Q: A lysine stands out on this target, at the start of a helix just past a short polar loop. The target is a DUF721 domain-containing protein from the Parcubacteria group, and the binder is an antibody Fv.

Target: MFRSIQTRIIKRAQGLKSTALAQKNLDSVIRSFLAEEFGEVGQRLPFTVKLENKKLYVATQSKAAANELVLRSAKLARKMADNNFTIEAISVT

Starting binder: VH: EVQLVQSGAELKKPGESLKISCKASGYSFTDSWIVWVRQMPGEGLEWMGSILPQFSFARYSLSFEGRVTFSVDKSTTTAYLQWSSLKVSDSAIYYCARDPLNFRPPDGLDPWGQGTLVTVSS VL: DIVMTQSPSSLSASVGDRVTITCRASQSISNYLNWYQQKPGKAPKVLIYAASKLQSGIPSRFSGSGSGSHFTLTISSLQPEDFATYYCQEDYSFPPLTFGQGTKVEIK

Co-folded model of the target and the binder:
Amino acid sequence: MFRSIQTRIIKRAQGLKSTALAQKNLDSVIRSFLAEEFGEVGQRLPFTVKLENKKLYVATQSKAAANELVLRSAKLARKMADNNFTIEAISVT
Amino acid sequence: EVQLVQSGAELKKPGESLKISCKASGYSFTDSWIVWVRQMPGEGLEWMGSILPQFSFARYSLSFEGRVTFSVDKSTTTAYLQWSSLKVSDSAIYYCARDPLNFRPPDGLDPWGQGTLVTVSS
Amino acid sequence: DIVMTQSPSSLSASVGDRVTITCRASQSISNYLNWYQQKPGKAPKVLIYAASKLQSGIPSRFSGSGSGSHFTLTISSLQPEDFATYYCQEDYSFPPLTFGQGTKVEIK
């Protein structure tokens, strides 16, 4: 009982840091992909990204950008896998 | 039938807060952007920003960032536009509109709400 | 930001006239351009999407053309109910949804 309380506190703190780092890494992978595919426009494209239940959600609100991302979804999935993100589906808005 | 129904006209004084609504029906609320557009008296259409209900992800034009807040209530399929402190220069008609997903035939902003007239006078 | 410039700002024409309104984008936007009609006291409605595609329920006298940075809306035979202000709007940039300043069409 006594050791398990201290272990839970340490694991909680590490989990919070890991979640923040995972989101920063996810953002960075998406930015890198956009820059590779679209150059300077990709460097400036505002986006939000979320990964839930192995489904990647990317929101841009540019119809041009959303179309291009859909067309490149297989390539995006490969980039995600290469960066240790497991995805089974992509949704672009 | 896809509809956006906005709250009624408002008469306010400078410094007051205001929250106006845009009730959506007839489509999957979380899957389309809600767009807010201002029209000053006698002027054209001006994009204020947009919100995606699924994530409450809001995009603001530079002119409106920090001056208004967008929000949604997914349980009532309603979007909101809010000011913390109105100015006389906020007197305008405010529209909401739906921006559909790109996977369907692109068809522009459709539908539009009927507009909410906001009058701010001292 | 993209700047959308319409011309003319206003025009007067007679019933039956052919009317052309232009919209120029400050950079290429491919075909990501929409046209709207707004009658006094009413919300805008979409006429044309994807530069040239006619929205369902819009009369065939309305047509759009162009791509890249130069676009036109044409009304082939102006009708009394076409008294309105017309707006172009881009669907390409970051942030998106820039409107042109509008073209007011008055019937003589």
């Amino acid at each position: 009982m006594f050791r398990s309380i201290q272990t839970r506190i340490i694991k909680r703190a590490q989990g919070l840091k890991s979640t923040a780092l995972a989101q920063k890494n996810l953002d960075s992978v998406i930015r890198s992909f956009l820059a590779e595919e679209f150059g300077e426009v990709g460097q400036r494209l505002p986006f939000t990204v979320k990964l839930e239940n192995k489904k990647l959600y990317v929101a841009t609100q540019s119809k041009a950008a959303a179309n291009e991302l859909v067309l490149r979804s297989a390539k995006l999935a490969r980039k995600m896998a290469d960066n240790n993100f497991t995805i089974e589906a992509i949704s672009v808005t | 039938e896809v509809q956006l129904v906005q709250s009624g006209a408002e008469l306010k004084k400078p410094g007051e807060s205001l929250k106006i609504s845009c009730k959506a029906s007839g489509y999957s609320f979380t899957d389309s952007w809600i767009v807010w557009v201002r029209q000053m008296p006698g002027e054209g259409l001006e994009w204020m920003g947009s919100i995606l209900p699924q994530f409450s992800f809001a995009r603001y034009s530079l002119s409106f960032e920090g001056r208004v807040t967008f929000s949604v209530d997914k349980s009532t399929t309603t979007a909101y536009l809010q000011w913390s402190s109105l100015k006389v220069s906020d007197s305008a008609i405010y529209y909401c509109a739906r921006d559909p997903l790109n996977f369907r035939p692109p068809d522009g902003l459709d539908p539009w709400g009927q507009g909410t007239l906001v009058t701010v006078s001292s | 930001d993209i700047v959308m410039t319409q011309s003319p700002s206003s025009l007067s024409a007679s019933v039956g006239d052919r009317v052309t309104i232009t919209c120029r984008a400050s950079q290429s936007i491919s075909n990501y351009l929409n046209w709207y009609q707004q009658k006094p006291g009413k919300a805008p409605k979409v006429l044309i999407y994807a530069a040239s595609k006619l929205q369902s329920g819009i009369p065939s006298r309305f047509s759009g053309s162009g791509s890249g940075s130069h676009f036109t809306l044409t009304i082939s035979s102006l009708q009394p109910e076409d008294f309105a202000t017309y707006y172009c709007q881009e669907d390409y940039s970051f942030p998106p949804l820039t409107f042109g300043q509008g073209t007011k069409v008055e019937i003589k």

A: Every structure and binding verdict here is a prediction from modelling, not a measurement. Binder residues carry HC or LC for heavy or light chain, numbered sequentially along each; unprefixed residues are the target's.

Q: The start has no reliable pose. Do HC Leu52Pro, HC Gly108Ser and LC Leu97Phe tend to improve or spoil binding?

A: They tend to spoil predicted binding. There is still no pose to explain why, and the start remains the running best.

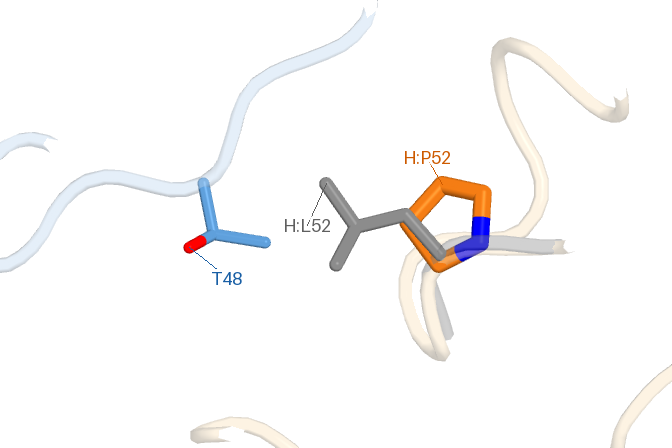
HC Leu52Pro near Thr48, with the old binder laid onto the new pose, old side chain gray, new orange and target blue. Each close-up shows one of several predicted models, with close polar atoms joined by dashes; only those that persist from model to model count as bonds in the text.

Q: True or false: with no starting contacts to go on, HC Pro105Ala and LC Ser93Gly would favor binding.

A: True in the model, and both carry forward. A credible pose appears, with LC Gly93 grazing Ser62 and HC Ala105 making no lasting contact. Added flexibility may let the loops settle.

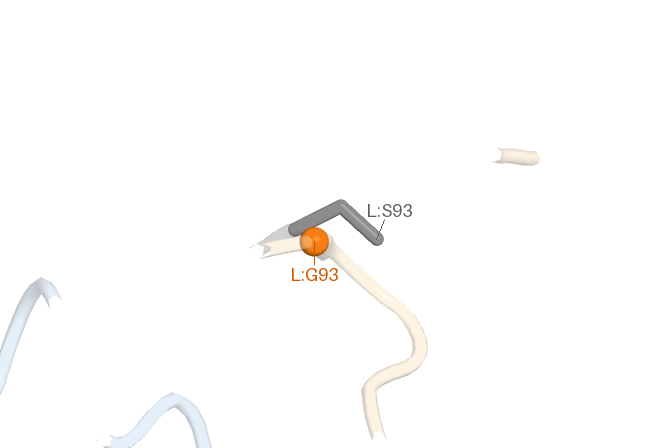
LC Ser93Gly, with no target residue near enough to draw.

Q: HC Gln54 rests against Tyr57, and LC Phe94 against Val41, Leu45, Pro46 and Ser62. Do HC Gln54Ala and LC Phe94Leu make a better binder?

A: No, a worse one is predicted, and the pose becomes uncertain. Both substitutions shrink contacting side chains, so either could cost packing.

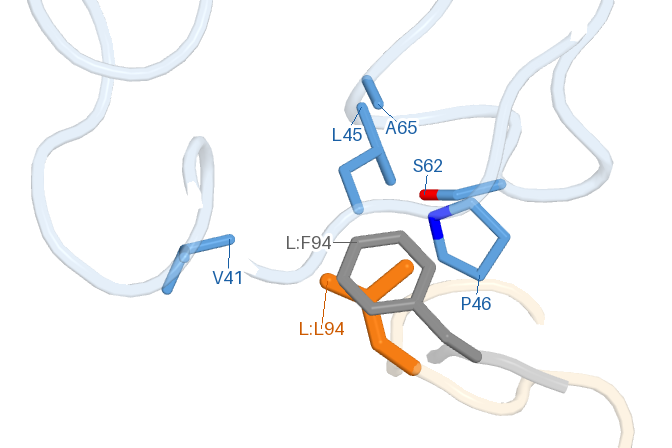
LC Phe94Leu beside Val41, Leu45, Pro46, Ser62 and Ala65.

Q: HC Asn102 brushes Val70, while LC Tyr92 meets Ala64 and has a backbone hydrogen bond with Ser62. True or false: HC Asn102Arg with LC Tyr92Phe strengthens binding.

A: False; predicted binding is essentially unchanged, so neither is kept. LC Phe92 retains both contacts, suggesting the hydroxyl is dispensable. HC Arg102 lies against Lys63, where charge repulsion may offset the packing.

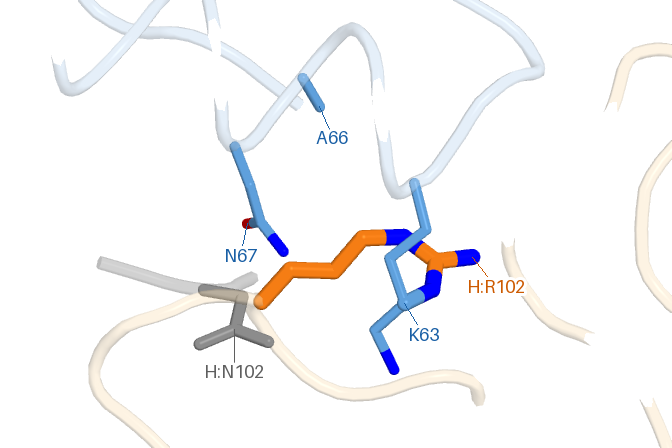
HC Asn102Arg beside Lys63, Ala66 and Asn67.

Q: LC Asp91 forms a salt bridge with Lys63 and a backbone hydrogen bond with Ala64; HC Ser32 and LC Pro95 lack steady contacts. Would HC Ser32Tyr, LC Asp91Asn and LC Pro95Asn hurt the binder's grip?

A: No, they would greatly improve the predicted grip, making this the running best. LC Asn91 only skims Gln61 and Lys63, and the other two remain unengaged. HC Trp33 gains Thr60, and HC Phe57 gains Pro46 and Phe47. Meanwhile HC Asp99 loses its own bridge to Lys63, HC Phe55 leaves Tyr57, and LC Tyr32 leaves Ala64. The binder seems to trade charge pairing for aromatic packing, though no single substitution can take credit.

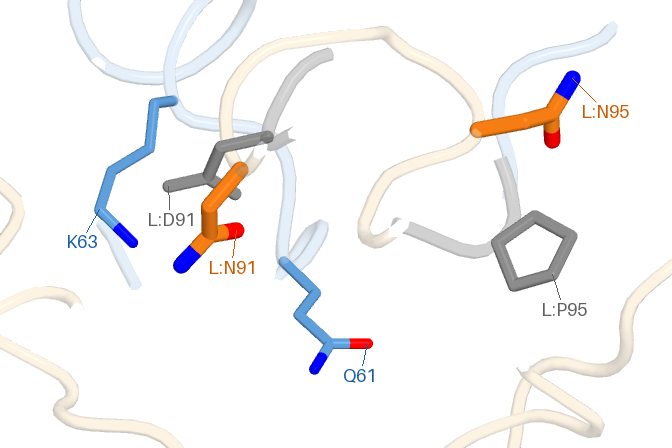
LC Asp91Asn and LC Pro95Asn with Gln61 and Lys63.

Q: HC Leu52 grazes Ala59 and Thr93, HC Asp99 hydrogen-bonds to Gln61, and LC Tyr32 leans on Lys63 and hydrogen-bonds to Asn67. Do HC Leu52Tyr, HC Asp99Tyr and LC Tyr32Trp improve or spoil binding?

A: They are predicted to spoil it badly, leaving no dependable pose. Three larger side chains may crowd the interface.

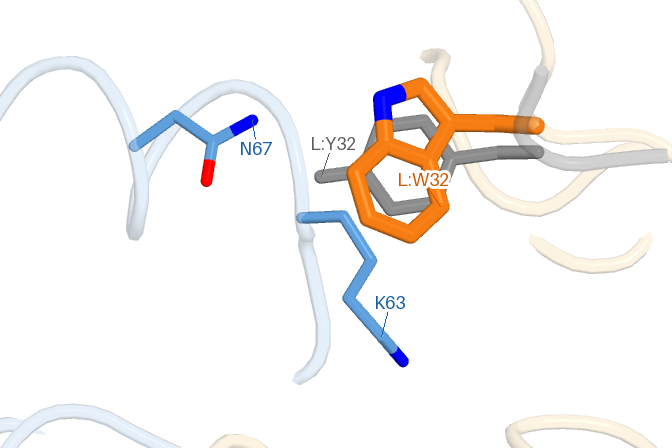
LC Tyr32Trp, overlaid on the earlier pose, with Lys63 and Asn67.

Q: HC Phe57 covers Pro46, Phe47 and Thr48, LC Asn91 skims Gln61 and Lys63, and HC Pro100 has no steady partner. True or false: HC Phe57His, HC Pro100Arg and LC Asn91Leu would favor binding.

A: False; they would strongly disfavor modelled binding. The placement is unreliable, but the more polar histidine may suit that largely nonpolar patch poorly.

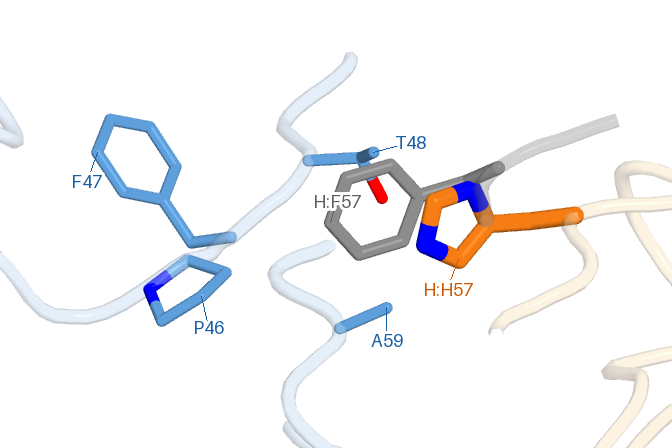
HC Phe57His beside Pro46, Phe47, Thr48 and Ala59.

Q: HC Leu101 meets Thr93, HC Asp107 brushes Lys63, and LC Tyr92 makes backbone hydrogen bonds with Ser62, Lys63 and Ala64. Do HC Leu101Arg, HC Asp107Asn and LC Tyr92Arg make a better binder?

A: No, a far worse one by prediction, without a trustworthy pose. All three make the binder more positive, which may be unwelcome near Lys63.

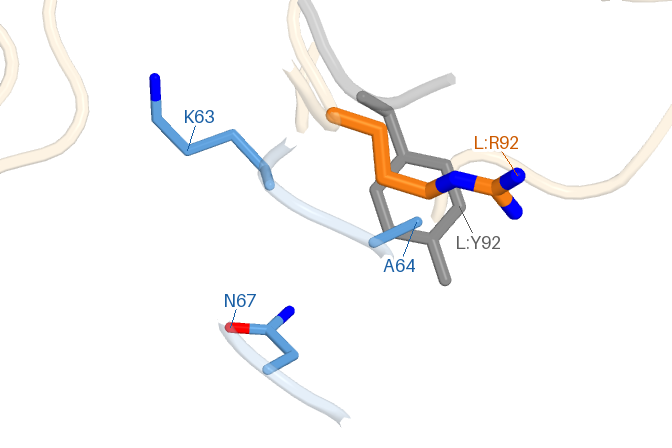
LC Tyr92Arg, overlaid on the earlier pose, with Lys63, Ala64 and Asn67.

Q: HC Phe57Gln replaces the ring on Pro46, Phe47 and Thr48, and LC Tyr32Gly removes the one by Lys63 and Asn67. True or false: this strengthens binding.

A: False; computed binding gets much weaker, and no pose is convincing. Lost aromatic packing is a plausible cause.

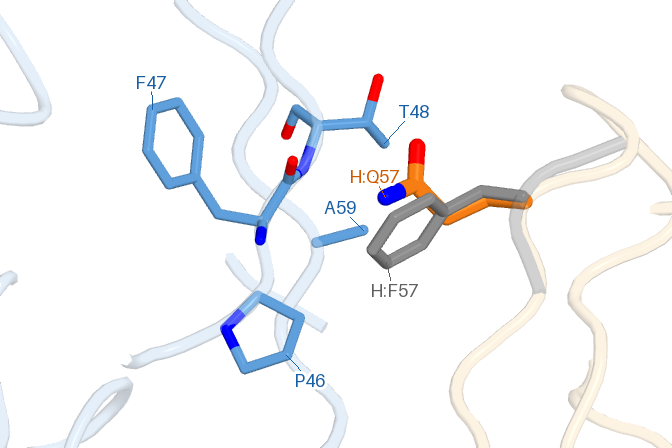
HC Phe57Gln, overlaid on the earlier pose, with Pro46, Phe47, Thr48 and Ala59.

Q: HC Asp107 brushes Lys63, while LC Pro96 presses on Gln61 and LC Leu97 just reaches it. Would HC Asp107Ile, LC Pro96Ile and LC Leu97Val hurt the grip?

A: Yes, the expected grip weakens sharply, and the pose is in doubt. Losing proline may reshape the loop facing Gln61.

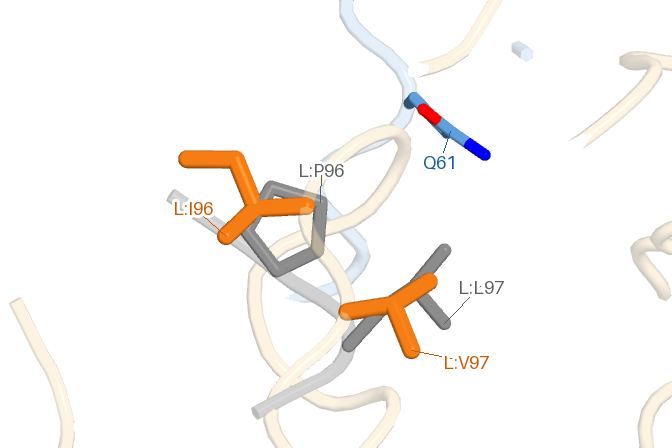
LC Pro96Ile and LC Leu97Val, overlaid on the earlier pose, with Gln61.

Q: HC Ser56 has no lasting contact, LC Asn91 skims Gln61 and Lys63, and LC Leu97 grazes Gln61. Do HC Ser56Gly, LC Asn91Asp and LC Leu97Ala improve or spoil binding?

A: They spoil predicted binding severely, although LC Asp91 restores the Lys63 salt bridge. LC Ala97 loses touch, and LC Phe94 shifts from Phe38, Ala64 and Ala65 toward Arg44 and Pro46. That ring's seating may matter more than the charge pair.

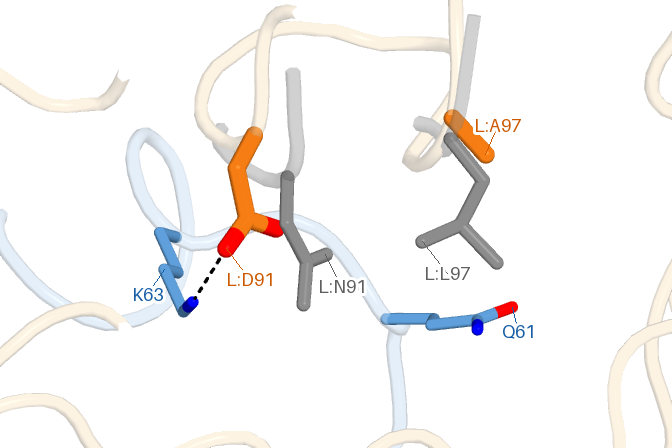
LC Asn91Asp and LC Leu97Ala with Gln61 and Lys63.

Q: HC Leu101 rests on Thr93, and HC Arg104 holds nothing steadily. True or false: relative to the running best, HC Leu101Ala and HC Arg104Pro would favor binding.

A: True, as modelled, and this candidate becomes the running best. HC Ala101 grazes Lys63, HC Pro104 stays unengaged, and HC Asp99 loses its hydrogen bond to Gln61. These contacts don't explain the gain; a stiffer or less positive loop might.

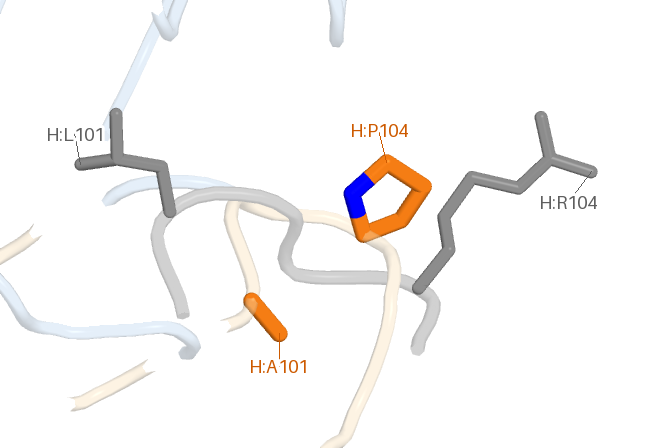
HC Leu101Ala and HC Arg104Pro, the old binder laid onto the new pose, with no target residue near enough to draw.

Q: HC Thr30 has no steady contact, and LC Pro96 sits against Gln61. Do HC Thr30Lys and LC Pro96Ile make a better binder?

A: No, a much worse one is predicted. LC Ile96 still meets Gln61, but HC Phe103 and LC Tyr92 lose hold of Lys63. HC Asp99 bridges to Lys63 again, HC Phe55 returns to Tyr57 and LC Tyr32 to Ala64, suggesting a slip toward the earlier arrangement.

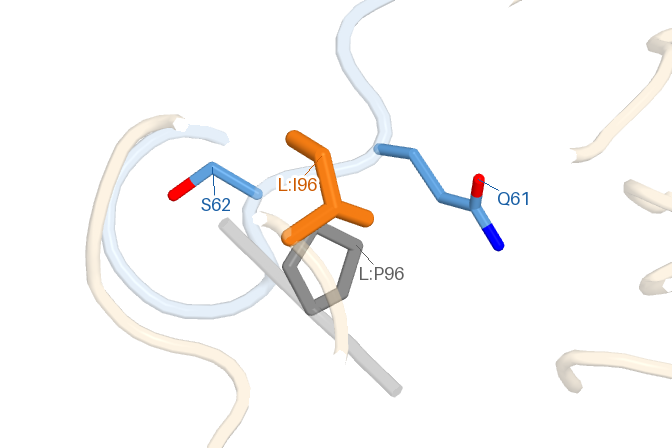
LC Pro96Ile beside Gln61 and Ser62.

Q: HC Ser50 hydrogen-bonds to Gln61, and HC Phe103 lies across Lys63, Ala66 and Asn67. True or false: HC Ser50Arg with HC Phe103Gln strengthens binding.

A: False; predicted binding gets far weaker, with no secure pose. Arginine may not fit where serine meets Gln61.

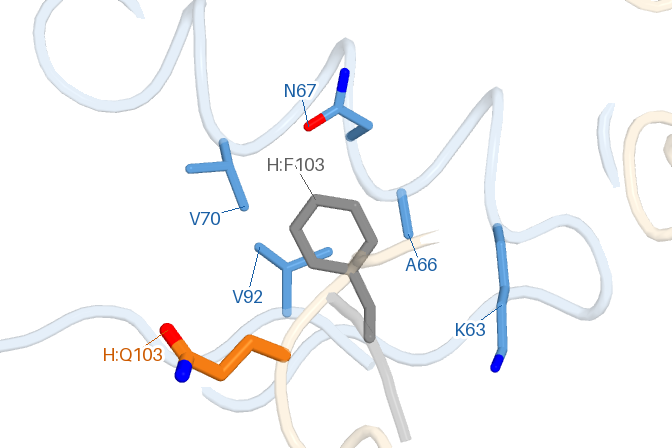
HC Phe103Gln with Lys63, Ala66, Asn67, Val70 and Val92.

Q: Would HC Thr30Ala, at an unengaged position, and HC Phe103Ser, removing that same ring, hurt the grip?

A: No, modelled binding holds steady, and the running best stays. HC Ser103 makes a backbone hydrogen bond with Lys63 and LC Tyr32 bonds to Asn67, while LC Tyr92 loses its bond to Ser62. The ring seems replaceable, which casts suspicion on HC Ser50Arg in the previous candidate.

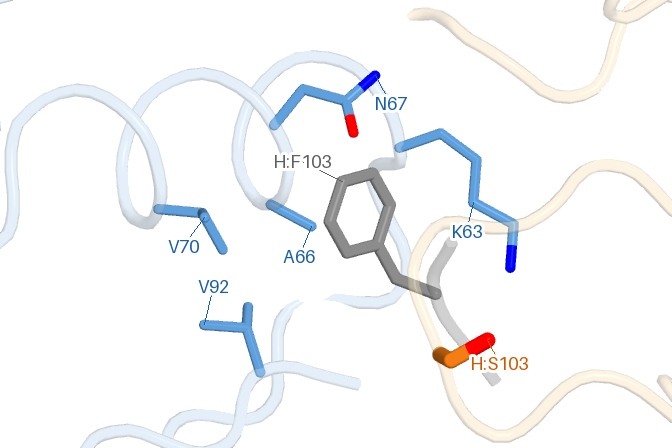
HC Phe103Ser with Lys63, Ala66, Asn67, Val70 and Val92.

Q: HC Val35 and LC Leu97 lightly touch Gln61, and HC Ala105 brushes Lys63. Do HC Val35Gln, HC Ala105Tyr and LC Leu97Ser improve or spoil binding?

A: They are expected to spoil it badly, and the pose is unresolved. Disturbed packing around Gln61 or bulk near Lys63 could be responsible.

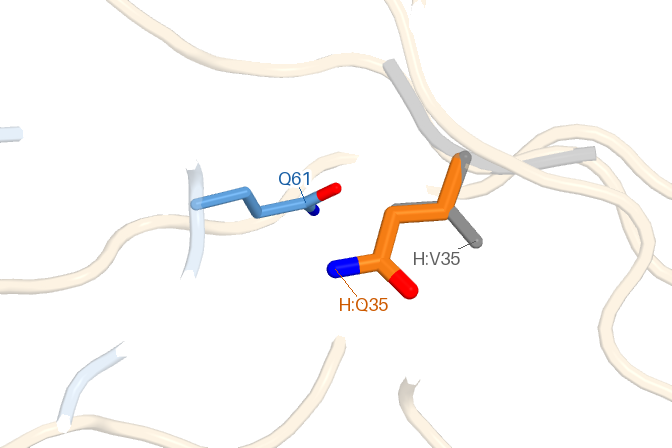
HC Val35Gln, overlaid on the earlier pose, with Gln61.

Q: Which candidate is best overall?

A: The one carrying HC Ser32Tyr, HC Leu101Ala, HC Arg104Pro, HC Pro105Ala, LC Asp91Asn, LC Ser93Gly and LC Pro95Asn. It is predicted to bind far better than the start, with a confidently modelled interface.

Its sequence: VH: EVQLVQSGAELKKPGESLKISCKASGYSFTDYWIVWVRQMPGEGLEWMGSILPQFSFARYSLSFEGRVTFSVDKSTTTAYLQWSSLKVSDSAIYYCARDPANFPAPDGLDPWGQGTLVTVSS VL: DIVMTQSPSSLSASVGDRVTITCRASQSISNYLNWYQQKPGKAPKVLIYAASKLQSGIPSRFSGSGSGSHFTLTISSLQPEDFATYYCQENYGFNPLTFGQGTKVEIK

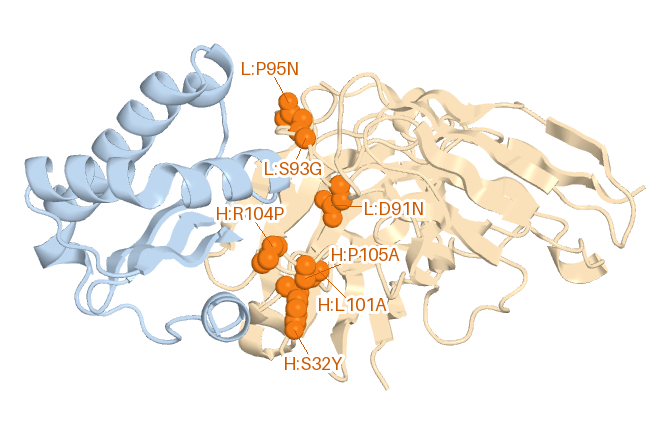
The whole complex, target pale blue and binder pale orange, with side chains that differ from the start as orange spheres.

Q: What does this target want from a binder?

A: The predictions favor aromatic packing around the loop leading to Lys63: HC Trp33 on Ala59 through Gln61, HC Phe55 on Thr48 and Lys50, HC Phe57 on Pro46 through Thr48, LC Tyr32 on Lys63, and LC Phe94 among Phe38, Val41, Leu45, Ala64 and Ala65. Backbone hydrogen bonds tie LC Tyr92 to Ser62 through Ala64 and LC Gly93 to Ser62, while HC Arg59 reaches the Thr60 backbone. Gln61 appears to suit compact partners, HC Ser50 and LC Pro96, whereas HC positions 102 and 103 look more tolerant.

The predictions disfavor candidates that crowd Gln61, replace HC Phe57 or LC Phe94, or pile up positive charge near Lys63, yet salt bridges to that lysine bring no evident reward. Because the substitutions come in groups, each single-position preference remains an inference.